# Reshaping a minibinder against NadR

A tyrosine, with its broad ring and hydrogen-bonding tip, sits in a loop of the transcription repressor NadR from Acidaminococcus. That loop and a nearby helical patch rich in hydrophobic side chains form the target site for a 67-residue minibinder.

Target sequence: MINRERREKILEILQNSTEPISGLKLSRLLNVTRQIIVGDIAILRSGGHPIISSARGYLLQNIMGPKGCGRCIACKGKNLDSKELQDEMYAVVDNGGMISEMNLKSSIYGDIQIKMEIHSRRDAQQYLEQVRQTGFPFITVVTGGLHSLYVQTHNEEELRAIKKCLDELGLLDENCELE

Starting binder: SKEIEKIIKDFKLLFKLSKKTNPIVEMLIIRFLENGYSKKEQKEVGKQVLDRIKNPKLKRRIKKVLQ

Backbone model:
Amino acid sequence: MINRERREKILEILQNSTEPISGLKLSRLLNVTRQIIVGDIAILRSGGHPIISSARGYLLQNIMGPKGCGRCIACKGKNLDSKELQDEMYAVVDNGGMISEMNLKSSIYGDIQIKMEIHSRRDAQQYLEQVRQTGFPFITVVTGGLHSLYVQTHNEEELRAIKKCLDELGLLDENCELE
Amino acid sequence: SKEIEKIIKDFKLLFKLSKKTNPIVEMLIIRFLENGYSKKEQKEVGKQVLDRIKNPKLKRRIKKVLQ
């Protein structure tokens, strides 16, 4: 395994982990010395990857923090109203997720990124009040309801629960895989 | 053209659904203006959006397009 391929594998392992992984464990997984792992982490960090070093090991920082698992969930609104957006946001936060962004792709308007921090029903309610003051729905109408949610979870079980809940609401896009 | 008709329909629907001009709707207008449409096409859309714009910089920009 060449050095670049090894570093890509380290990054993949850290991306899929919600807990710190020790240099010793990485060295065993990749069949290299611990000193090689230390060097690889230094190279990855200098390349801009937000790797946290702690006594328990290495962890890739994400938007929600060290335990987060970032995923993009493809969605399609049907009613395009505030009740539907509320149900969508609650499906995420009730199952342990946080919404960091809504993204729409339009050939006319380009990529539209609506940054948000919806960690709770209270956050969702505050966001929805701001939307209510300006009317809703206002943005997903330009894509016929198509959008993506950028969601952070603690683990894959939470992500599966979110997707299942969205699917039961009829809001999961057909191309989004269920597990 | 069909694409300009869609854009006008989008803005008409967005304005119908909004009580006030939303900053995101104004962002969509700016992105349309910057997407390389012809002056004729920009005029067609500009006529439909001018009265709903509150942002004075954007309103002035659309007025220039309509000249």
């Amino acid at each position: 395994m060449i050095n670049r391929e090894r570093r890509e594998k380290i990054l993949e392992i850290l991306q899929n982990s919600t807990e710190p992984i020790s240099g010793l464990k990485l060295s065993r997984l990749l069949n290299v010395t611990r000193q090689i792992i230390v060097g690889d982490i230094a190279i990855l960090r200098s390349g801009g990857h937000p790797i946290i070093s702690s006594a328990r090991g290495y962890l890739l920082q994400n938007i929600m923090g060290p335990k987060g698992c970032g995923r993009c969930i493809a969605c399609k609104g049907k009613n395009l109203d505030s009740k539907e957006l509320q149900d969508e946001m609650y499906a995420v936060v009730d199952n342990g997720g946080m919404i960091s962004e809504m993204n729409l792709k339009s050939s006319i308007y380009g990529d539209i990124q609506i940054k948000m921090e919806i960690h709770s029903r209270r956050d969702a309610q505050q966001y929805l009040e701001q939307v209510r003051q300006t009317g809703f729905p206002f943005i997903t109408v330009v894509t016929g309801g198509l959008h993506s949610l950028y969601v952070q979870t603690h683990n894959e079980e939470e992500l599966r629960a979110i997707k299942k809940c969205l699917d039961e609401l009829g809001l999961l896009d057909e191309n989004c895989e269920l597990e | 053209s069909k694409e300009i008709e869609k854009i006008i329909k989008d803005f008409k629907l967005l304005f119908k659904l909004s009580k006030k001009t939303n900053p995101i709707v104004e962002m969509l207008i700016i992105r349309f203006l910057e997407n390389g449409y012809s002056k004729k096409e920009q005029k067609e859309v500009g006529k439909q959006v001018l009265d709903r714009i509150k942002n004075p910089k954007l309103k002035r920009r659309i007025k220039k397009v309509l000249q």

All structures and changes in binding described here are computed predictions, and none has been checked by experiment.

The binder's first helix lies along target Ile108, Tyr109, Phe138, Val141 and Val142, while its second reaches the same loop, Ile112 and Ile139. Residues numbered above 100 always belong to the target, and the rest to the binder. Each mutant is made from and compared with the baseline, the best design so far.

## Phe11Tyr

With Phe11Tyr, the binder is far less likely to bind, by the model. Phe11, in the first helix, rests against target Tyr109, whereas the mutant cannot be placed reliably. Only a hydroxyl is added, which suggests that this spot lacks room or a partner for a polar group.

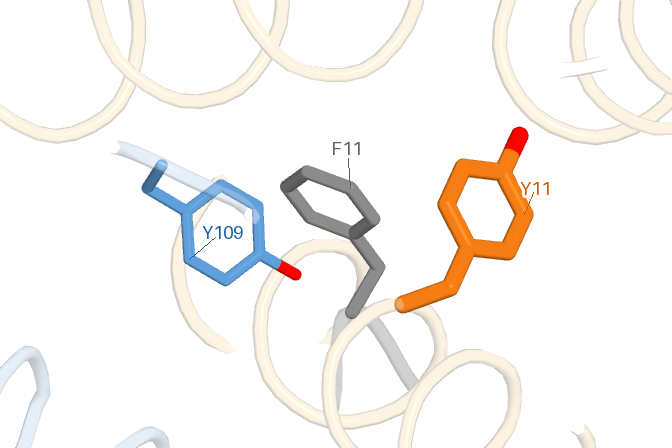
Phe11Tyr overlaid on the baseline pose, with the old side chain gray, the new one orange and target Tyr109 blue. Throughout, dashed lines are the polar contacts of just the one model drawn; the text counts only contacts that most of the models share.

## Asn35Lys

The modelled interface improves with Asn35Lys, which is carried forward. In the second helix, Asn35 hydrogen-bonds to the backbone of target Ile108. Lysine bonds to the backbone of Ser107 instead and lies against Ile108, so its long hydrocarbon stem and polar tip may each be useful.

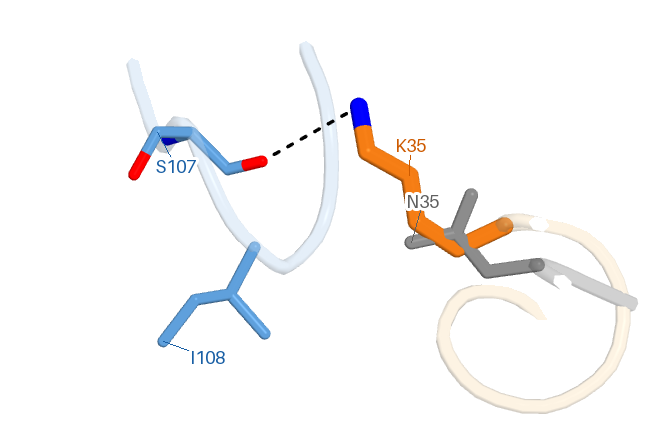
Asn35Lys beside target Ser107 and Ile108.

## Ile7Ala and Asn22Thr

Together, Ile7Ala and Asn22Thr greatly improve the modelled interface, and both join the baseline. Ala7 keeps the first helix's contact with target Ile108, while Thr22, in a loop, settles against the Thr134 that asparagine only grazes.

Elsewhere, binder Glu3 gains a hydrogen bond to Ser107, Lys6 meets Ile108 and Asp10 leans on Tyr109, although Leu14 leaves Ile139 and Val142 and Lys35 loses its backbone bond. The binder seems to shift its seating, but neither substitution can be credited alone.

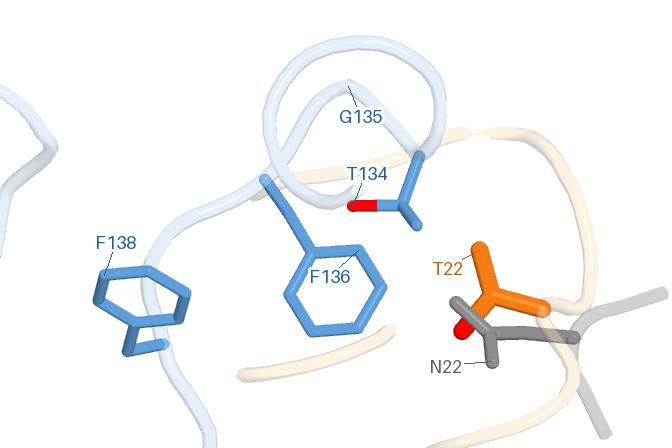
Asn22Thr near target Thr134, Gly135, Phe136 and Phe138.

## Leu28Val and Arg31Tyr

Pairing Leu28Val with Arg31Tyr makes predicted binding far less likely. In the baseline's second helix, Leu28 touches target Tyr109 and Ile139, and Arg31 hydrogen-bonds to the backbone of Tyr109 and Asp111. The mutant finds no convincing placement, perhaps because valine is too short or tyrosine cannot reproduce arginine's bonds.

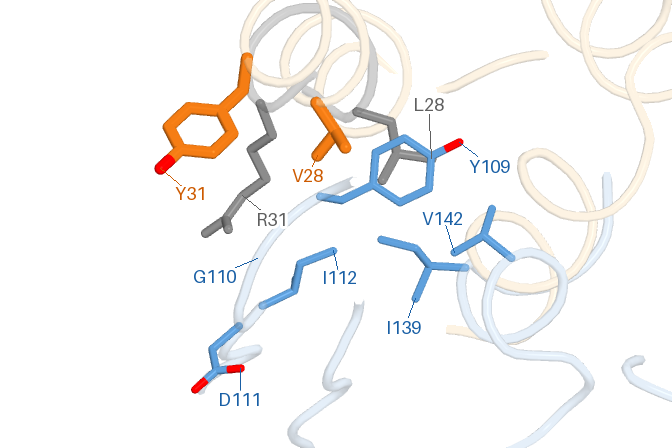
Leu28Val and Arg31Tyr overlaid on the baseline pose near target Tyr109, Asp111 and Ile139.

## Ile24Arg and Lys35Arg

With Ile24Arg and Lys35Arg, the modelled interface deteriorates. Position 24, early in the second helix, keeps target Ile139 but trades Phe136 for Ile114. Arg35 adds contact with Tyr109 and a bond to the Ser107 backbone, while binder Glu3 loses its bond to Ser107. A charge beside the hydrophobic patch may outweigh the gains.

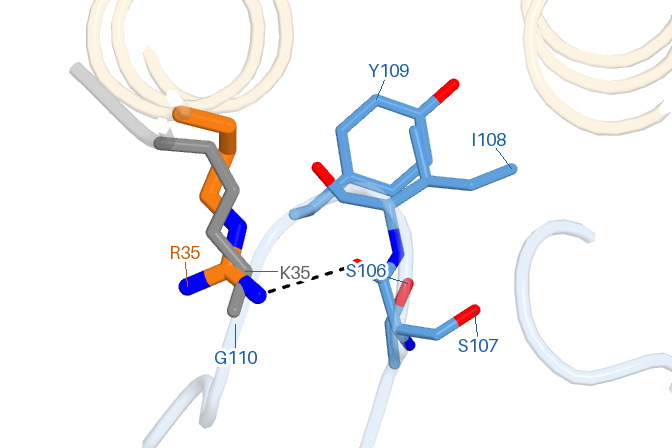
Lys35Arg along the target loop from Ser106 to Gly110.

## Thr22His and Leu28Trp

The mutant carrying Thr22His and Leu28Trp is much less likely to bind, by the model. Thr22 ordinarily meets target Thr134, and Leu28 fits against Tyr109 and Ile139. Crowding by the bulky tryptophan is plausible, but there is no dependable complex to inspect, and histidine may also contribute.

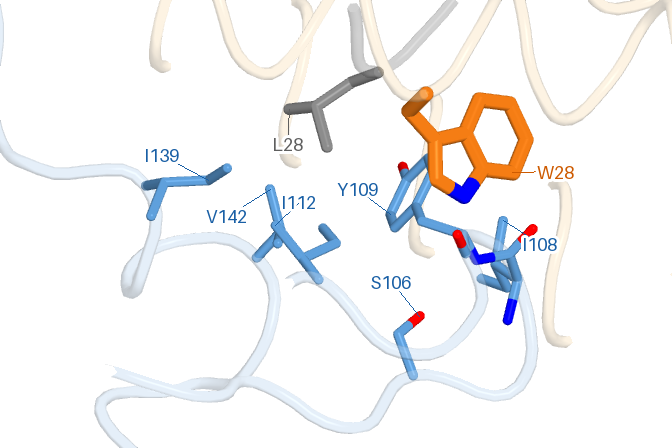
Leu28Trp overlaid on the baseline pose among target Tyr109, Ile112 and Ile139.

## Glu3Met and Phe32Asp

Glu3Met with Phe32Asp causes a large deterioration in the modelled interface, leaving the binder's position uncertain. Methionine cannot replace the hydrogen bond from Glu3 to target Ser107. In the second helix, aspartate puts a small charged group where the Phe32 ring touches Tyr109. Either loss could matter.

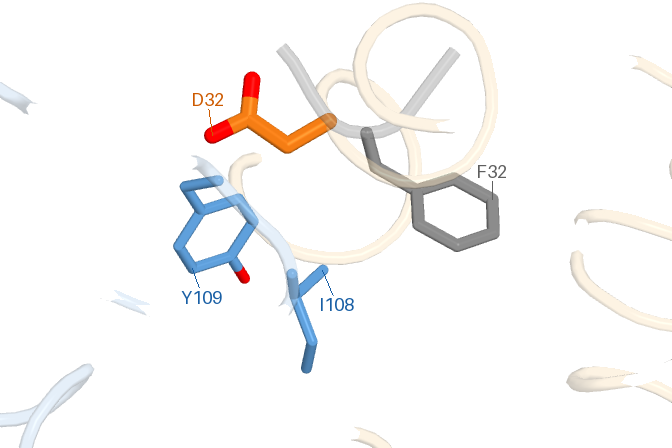
Phe32Asp beside target Ile108 and Tyr109.

## Ile24Val

Ile24Val leaves the modelled interface essentially unchanged, so the baseline keeps isoleucine. Valine is one carbon smaller but similarly branched, and it touches the same target residues, Phe136 and Ile139. The extra carbon appears dispensable.

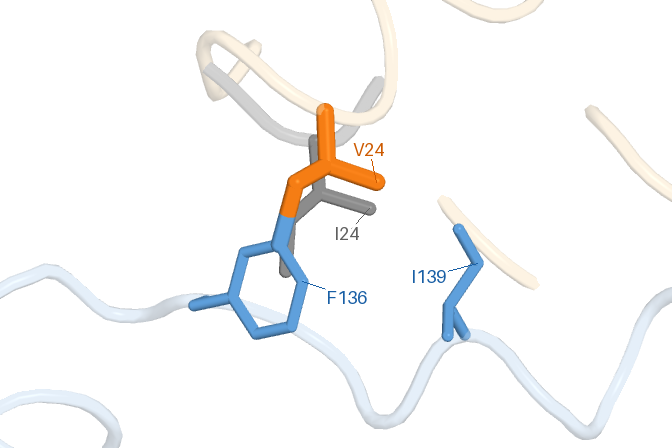
Ile24Val beside target Phe136 and Ile139.

## Asp10Leu and Tyr37Val

After Asp10Leu and Tyr37Val, the model finds binding far less likely and gives no trustworthy arrangement. Asp10, in the first helix, hydrogen-bonds to target Tyr109 and touches Val142, while the loop residue Tyr37 only brushes Ser107 and Ile108. Leucine's inability to make that bond is a likely cause, though the pair does not isolate it.

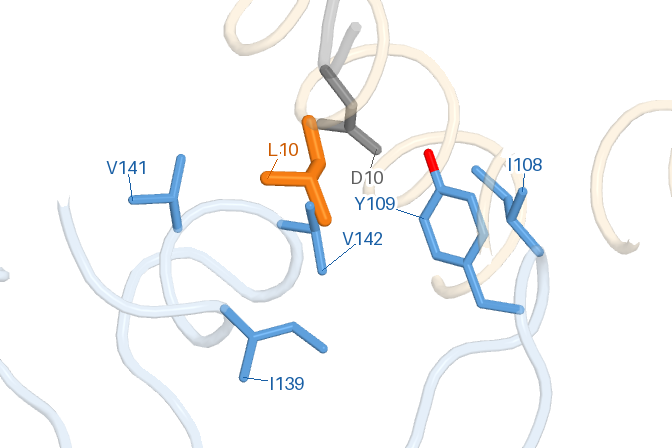
Asp10Leu overlaid on the baseline pose near target Tyr109 and Val142.

## Ala7Ile and Thr22Tyr

Combining Ala7Ile and Thr22Tyr lowers the predicted likelihood of binding. Ile7 still touches target Ile108, and Tyr22 bonds to the Thr134 backbone while spreading over Thr134 through Pro137. Binder Leu14 and Lys35 regain contacts too.

However, Glu3 loses its bond to Ser107, Arg31 leaves Ile112 and Phe32 leaves Tyr109. The added contacts apparently do not repay these losses around the tyrosine loop.

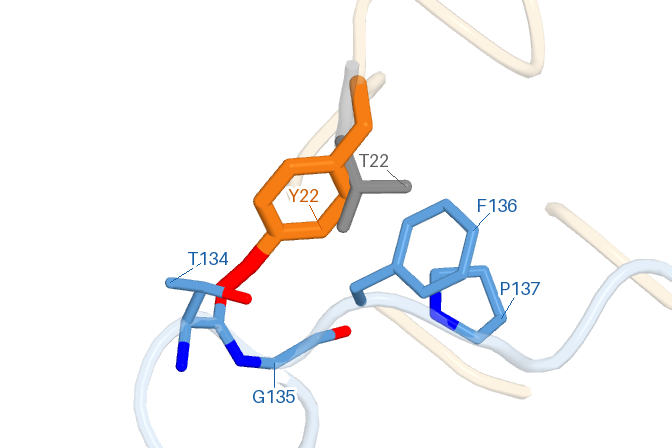
Thr22Tyr alongside target Thr134, Gly135, Phe136 and Pro137.

## Leu28Met and Arg31Leu

The modelled interface deteriorates sharply with Leu28Met and Arg31Leu, and no reliable complex emerges. Methionine remains hydrophobic where Leu28 meets target Tyr109 and Ile139, though it is more flexible. Leucine at 31 cannot donate arginine's hydrogen bonds to the target backbone, which may be the greater cost.

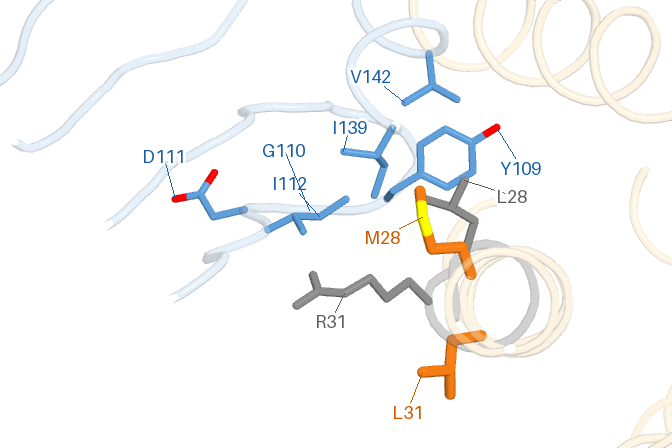
Leu28Met and Arg31Leu overlaid on the baseline pose near target Tyr109, Asp111 and Ile112.

## Phe32Val

Phe32Val alone makes the design far less likely to bind, by the model. The ring that meets target Tyr109 is gone, and the binder has no well-defined placement. Since valine is also hydrophobic, this position seems to need phenylalanine's reach or flat aromatic shape.

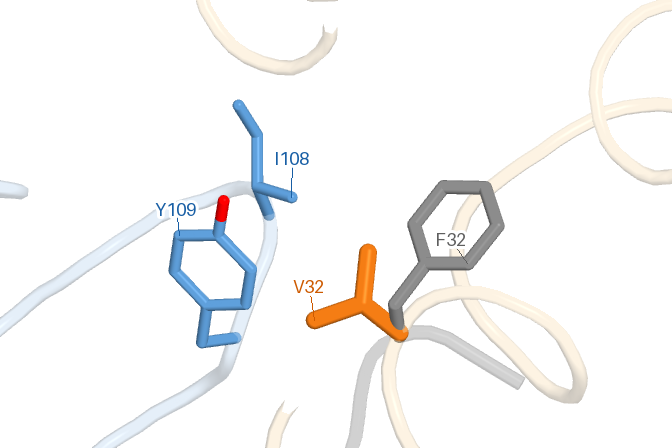
Phe32Val overlaid on the baseline pose beside target Ile108 and Tyr109.

## Asp10Ile and Ser18Gln

Asp10Ile and Ser18Gln, both in the first helix, make predicted binding much less likely. Ser18 only skims target Thr134 and Gly135, whereas Asp10 bonds to Tyr109. The mutant's contacts are unresolved, but another setback involving a hydrophobic residue at 10 supports a role for that bond.

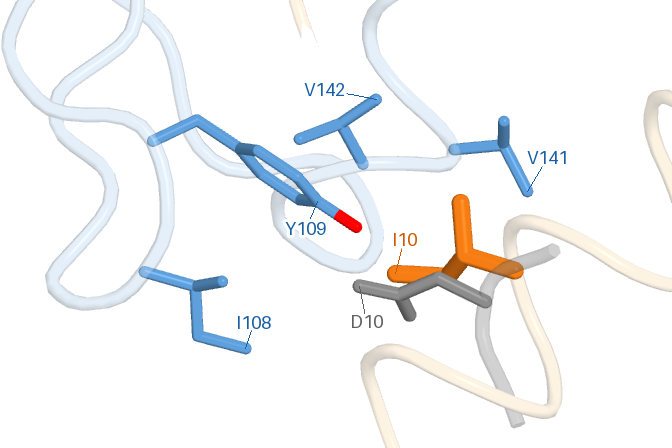
Asp10Ile near target Ile108, Tyr109, Val141 and Val142.

## Ile24Val and Arg52Lys

When Ile24Val is joined by Arg52Lys, the modelled interface improves, and both enter the baseline. Val24 keeps target Phe136 and Ile139, adds Thr134 and Gly135, and forms a hydrogen bond between its own backbone and that of Thr134. Binder Pro23 also reaches Thr134.

Position 52, in the third helix, has no consistent target contact before or after. Because Ile24Val alone is neutral, Lys52 appears to contribute, but the contacts do not explain how.

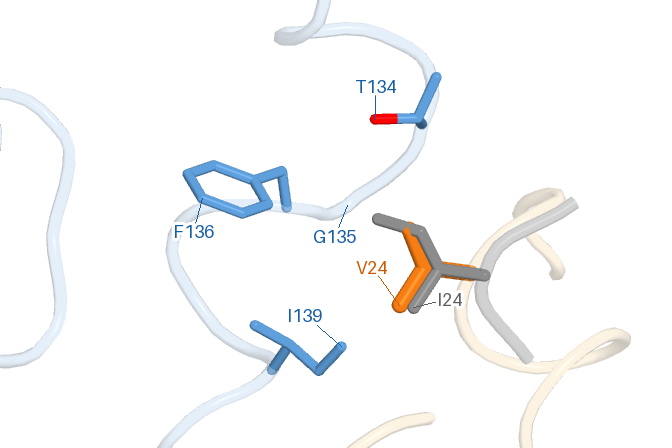
Ile24Val with target Thr134, Gly135, Phe136 and Ile139.

## Lys35Asn

The reversal Lys35Asn is less likely to bind, by the model. Asparagine hydrogen-bonds to the backbones of target Ser107 and Ile108, but lysine's packing against Ile108 disappears, as does that of binder Ala7. Covering this isoleucine seems more valuable than adding a backbone bond.

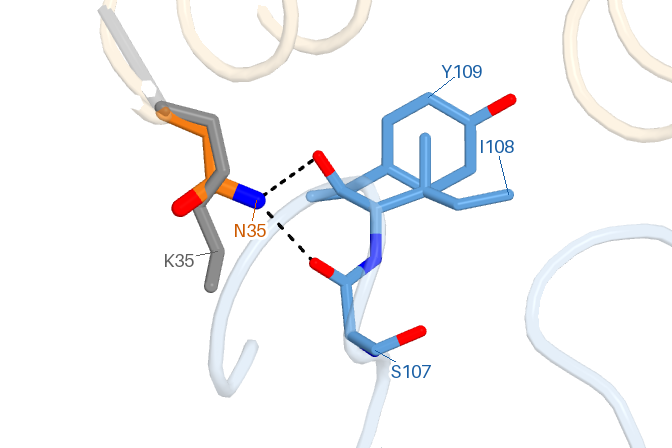
Lys35Asn near target Ser107, Ile108 and Tyr109, with the baseline overlaid on the mutant's pose.

## Val24Pro and Lys35Asn

With Val24Pro and Lys35Asn, the modelled interface deteriorates severely, and the binder cannot be positioned with confidence. Lys35Asn alone costs less, which implicates proline. Lacking an amide hydrogen and restricting the chain, it could disrupt the backbone bond between Val24 and target Thr134.

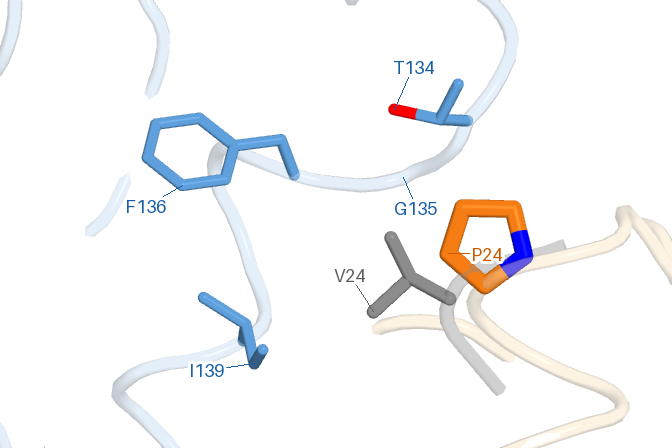
Val24Pro overlaid on the baseline pose near target Thr134, Phe136 and Ile139.

## Arg31Asn and Glu34Asp

Arg31Asn plus Glu34Asp leaves the design far less likely to bind, by the model. Asn31 still touches target Tyr109 and bonds to its backbone, but no longer reaches Asp111 or Ile112. Binder Leu28 picks up Ile112, while Ala7 loses Ile108 and Pro23 loses Thr134. Position 34 makes no lasting target contact in either form, so the shortened residue 31 is the likelier cause.

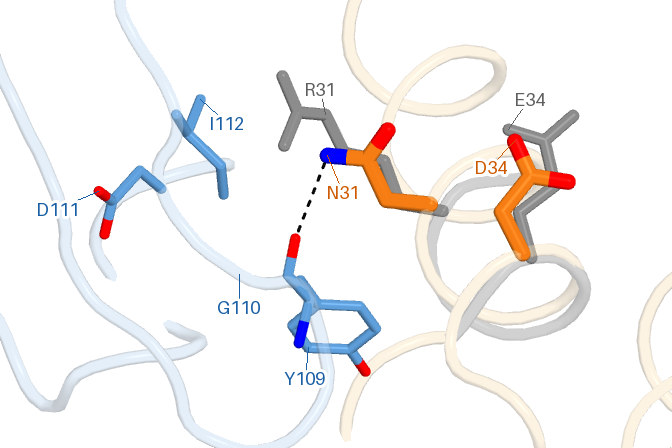
Arg31Asn and Glu34Asp with target Tyr109, Gly110, Asp111 and Ile112.

## What NadR asks of a binder

The best design carries Ile7Ala, Asn22Thr, Ile24Val, Asn35Lys and Arg52Lys. By the model, it is far more likely to bind than the starting binder, and its interface is predicted with confidence.

Final binder: SKEIEKAIKDFKLLFKLSKKTTPVVEMLIIRFLEKGYSKKEQKEVGKQVLDKIKNPKLKRRIKKVLQ

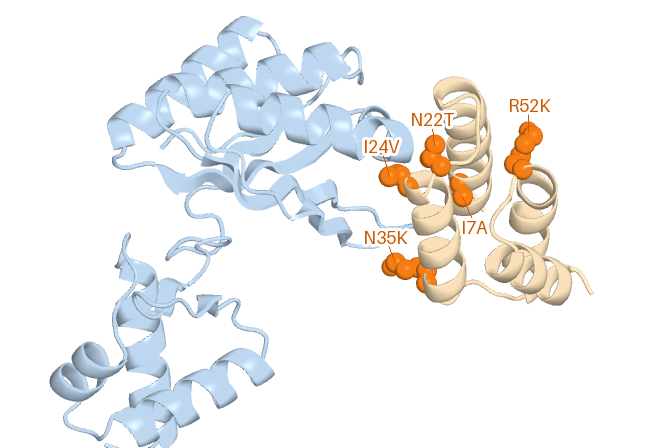
The final complex, with the target pale blue, the binder pale orange and side chains that differ from the start as orange spheres.

The predictions favor surrounding target Tyr109 with both hydrophobic and polar partners: phenylalanines at binder positions 11 and 32, leucine at 28, a hydrogen-bonding aspartate at 10, and an arginine at 31 long enough to reach the backbone of both Tyr109 and Asp111. Next door, Glu3 and Lys35 bond to target Ser107 and, with a small Ala7, cover Ile108.

At the other patch, they favor compact residues, Thr22 and Val24, that bond to the Thr134 backbone, while binder Leu13, Leu14 and Leu17 cover target Phe138 and Val141.

They disfavor a hydroxyl on the ring at 11, valine at 32 and asparagine at 35. Less certainly, because the evidence comes from paired substitutions, they also disfavor hydrophobic residues at 10, arginine or proline at 24, large rings at 22, and replacing Leu28 or Arg31.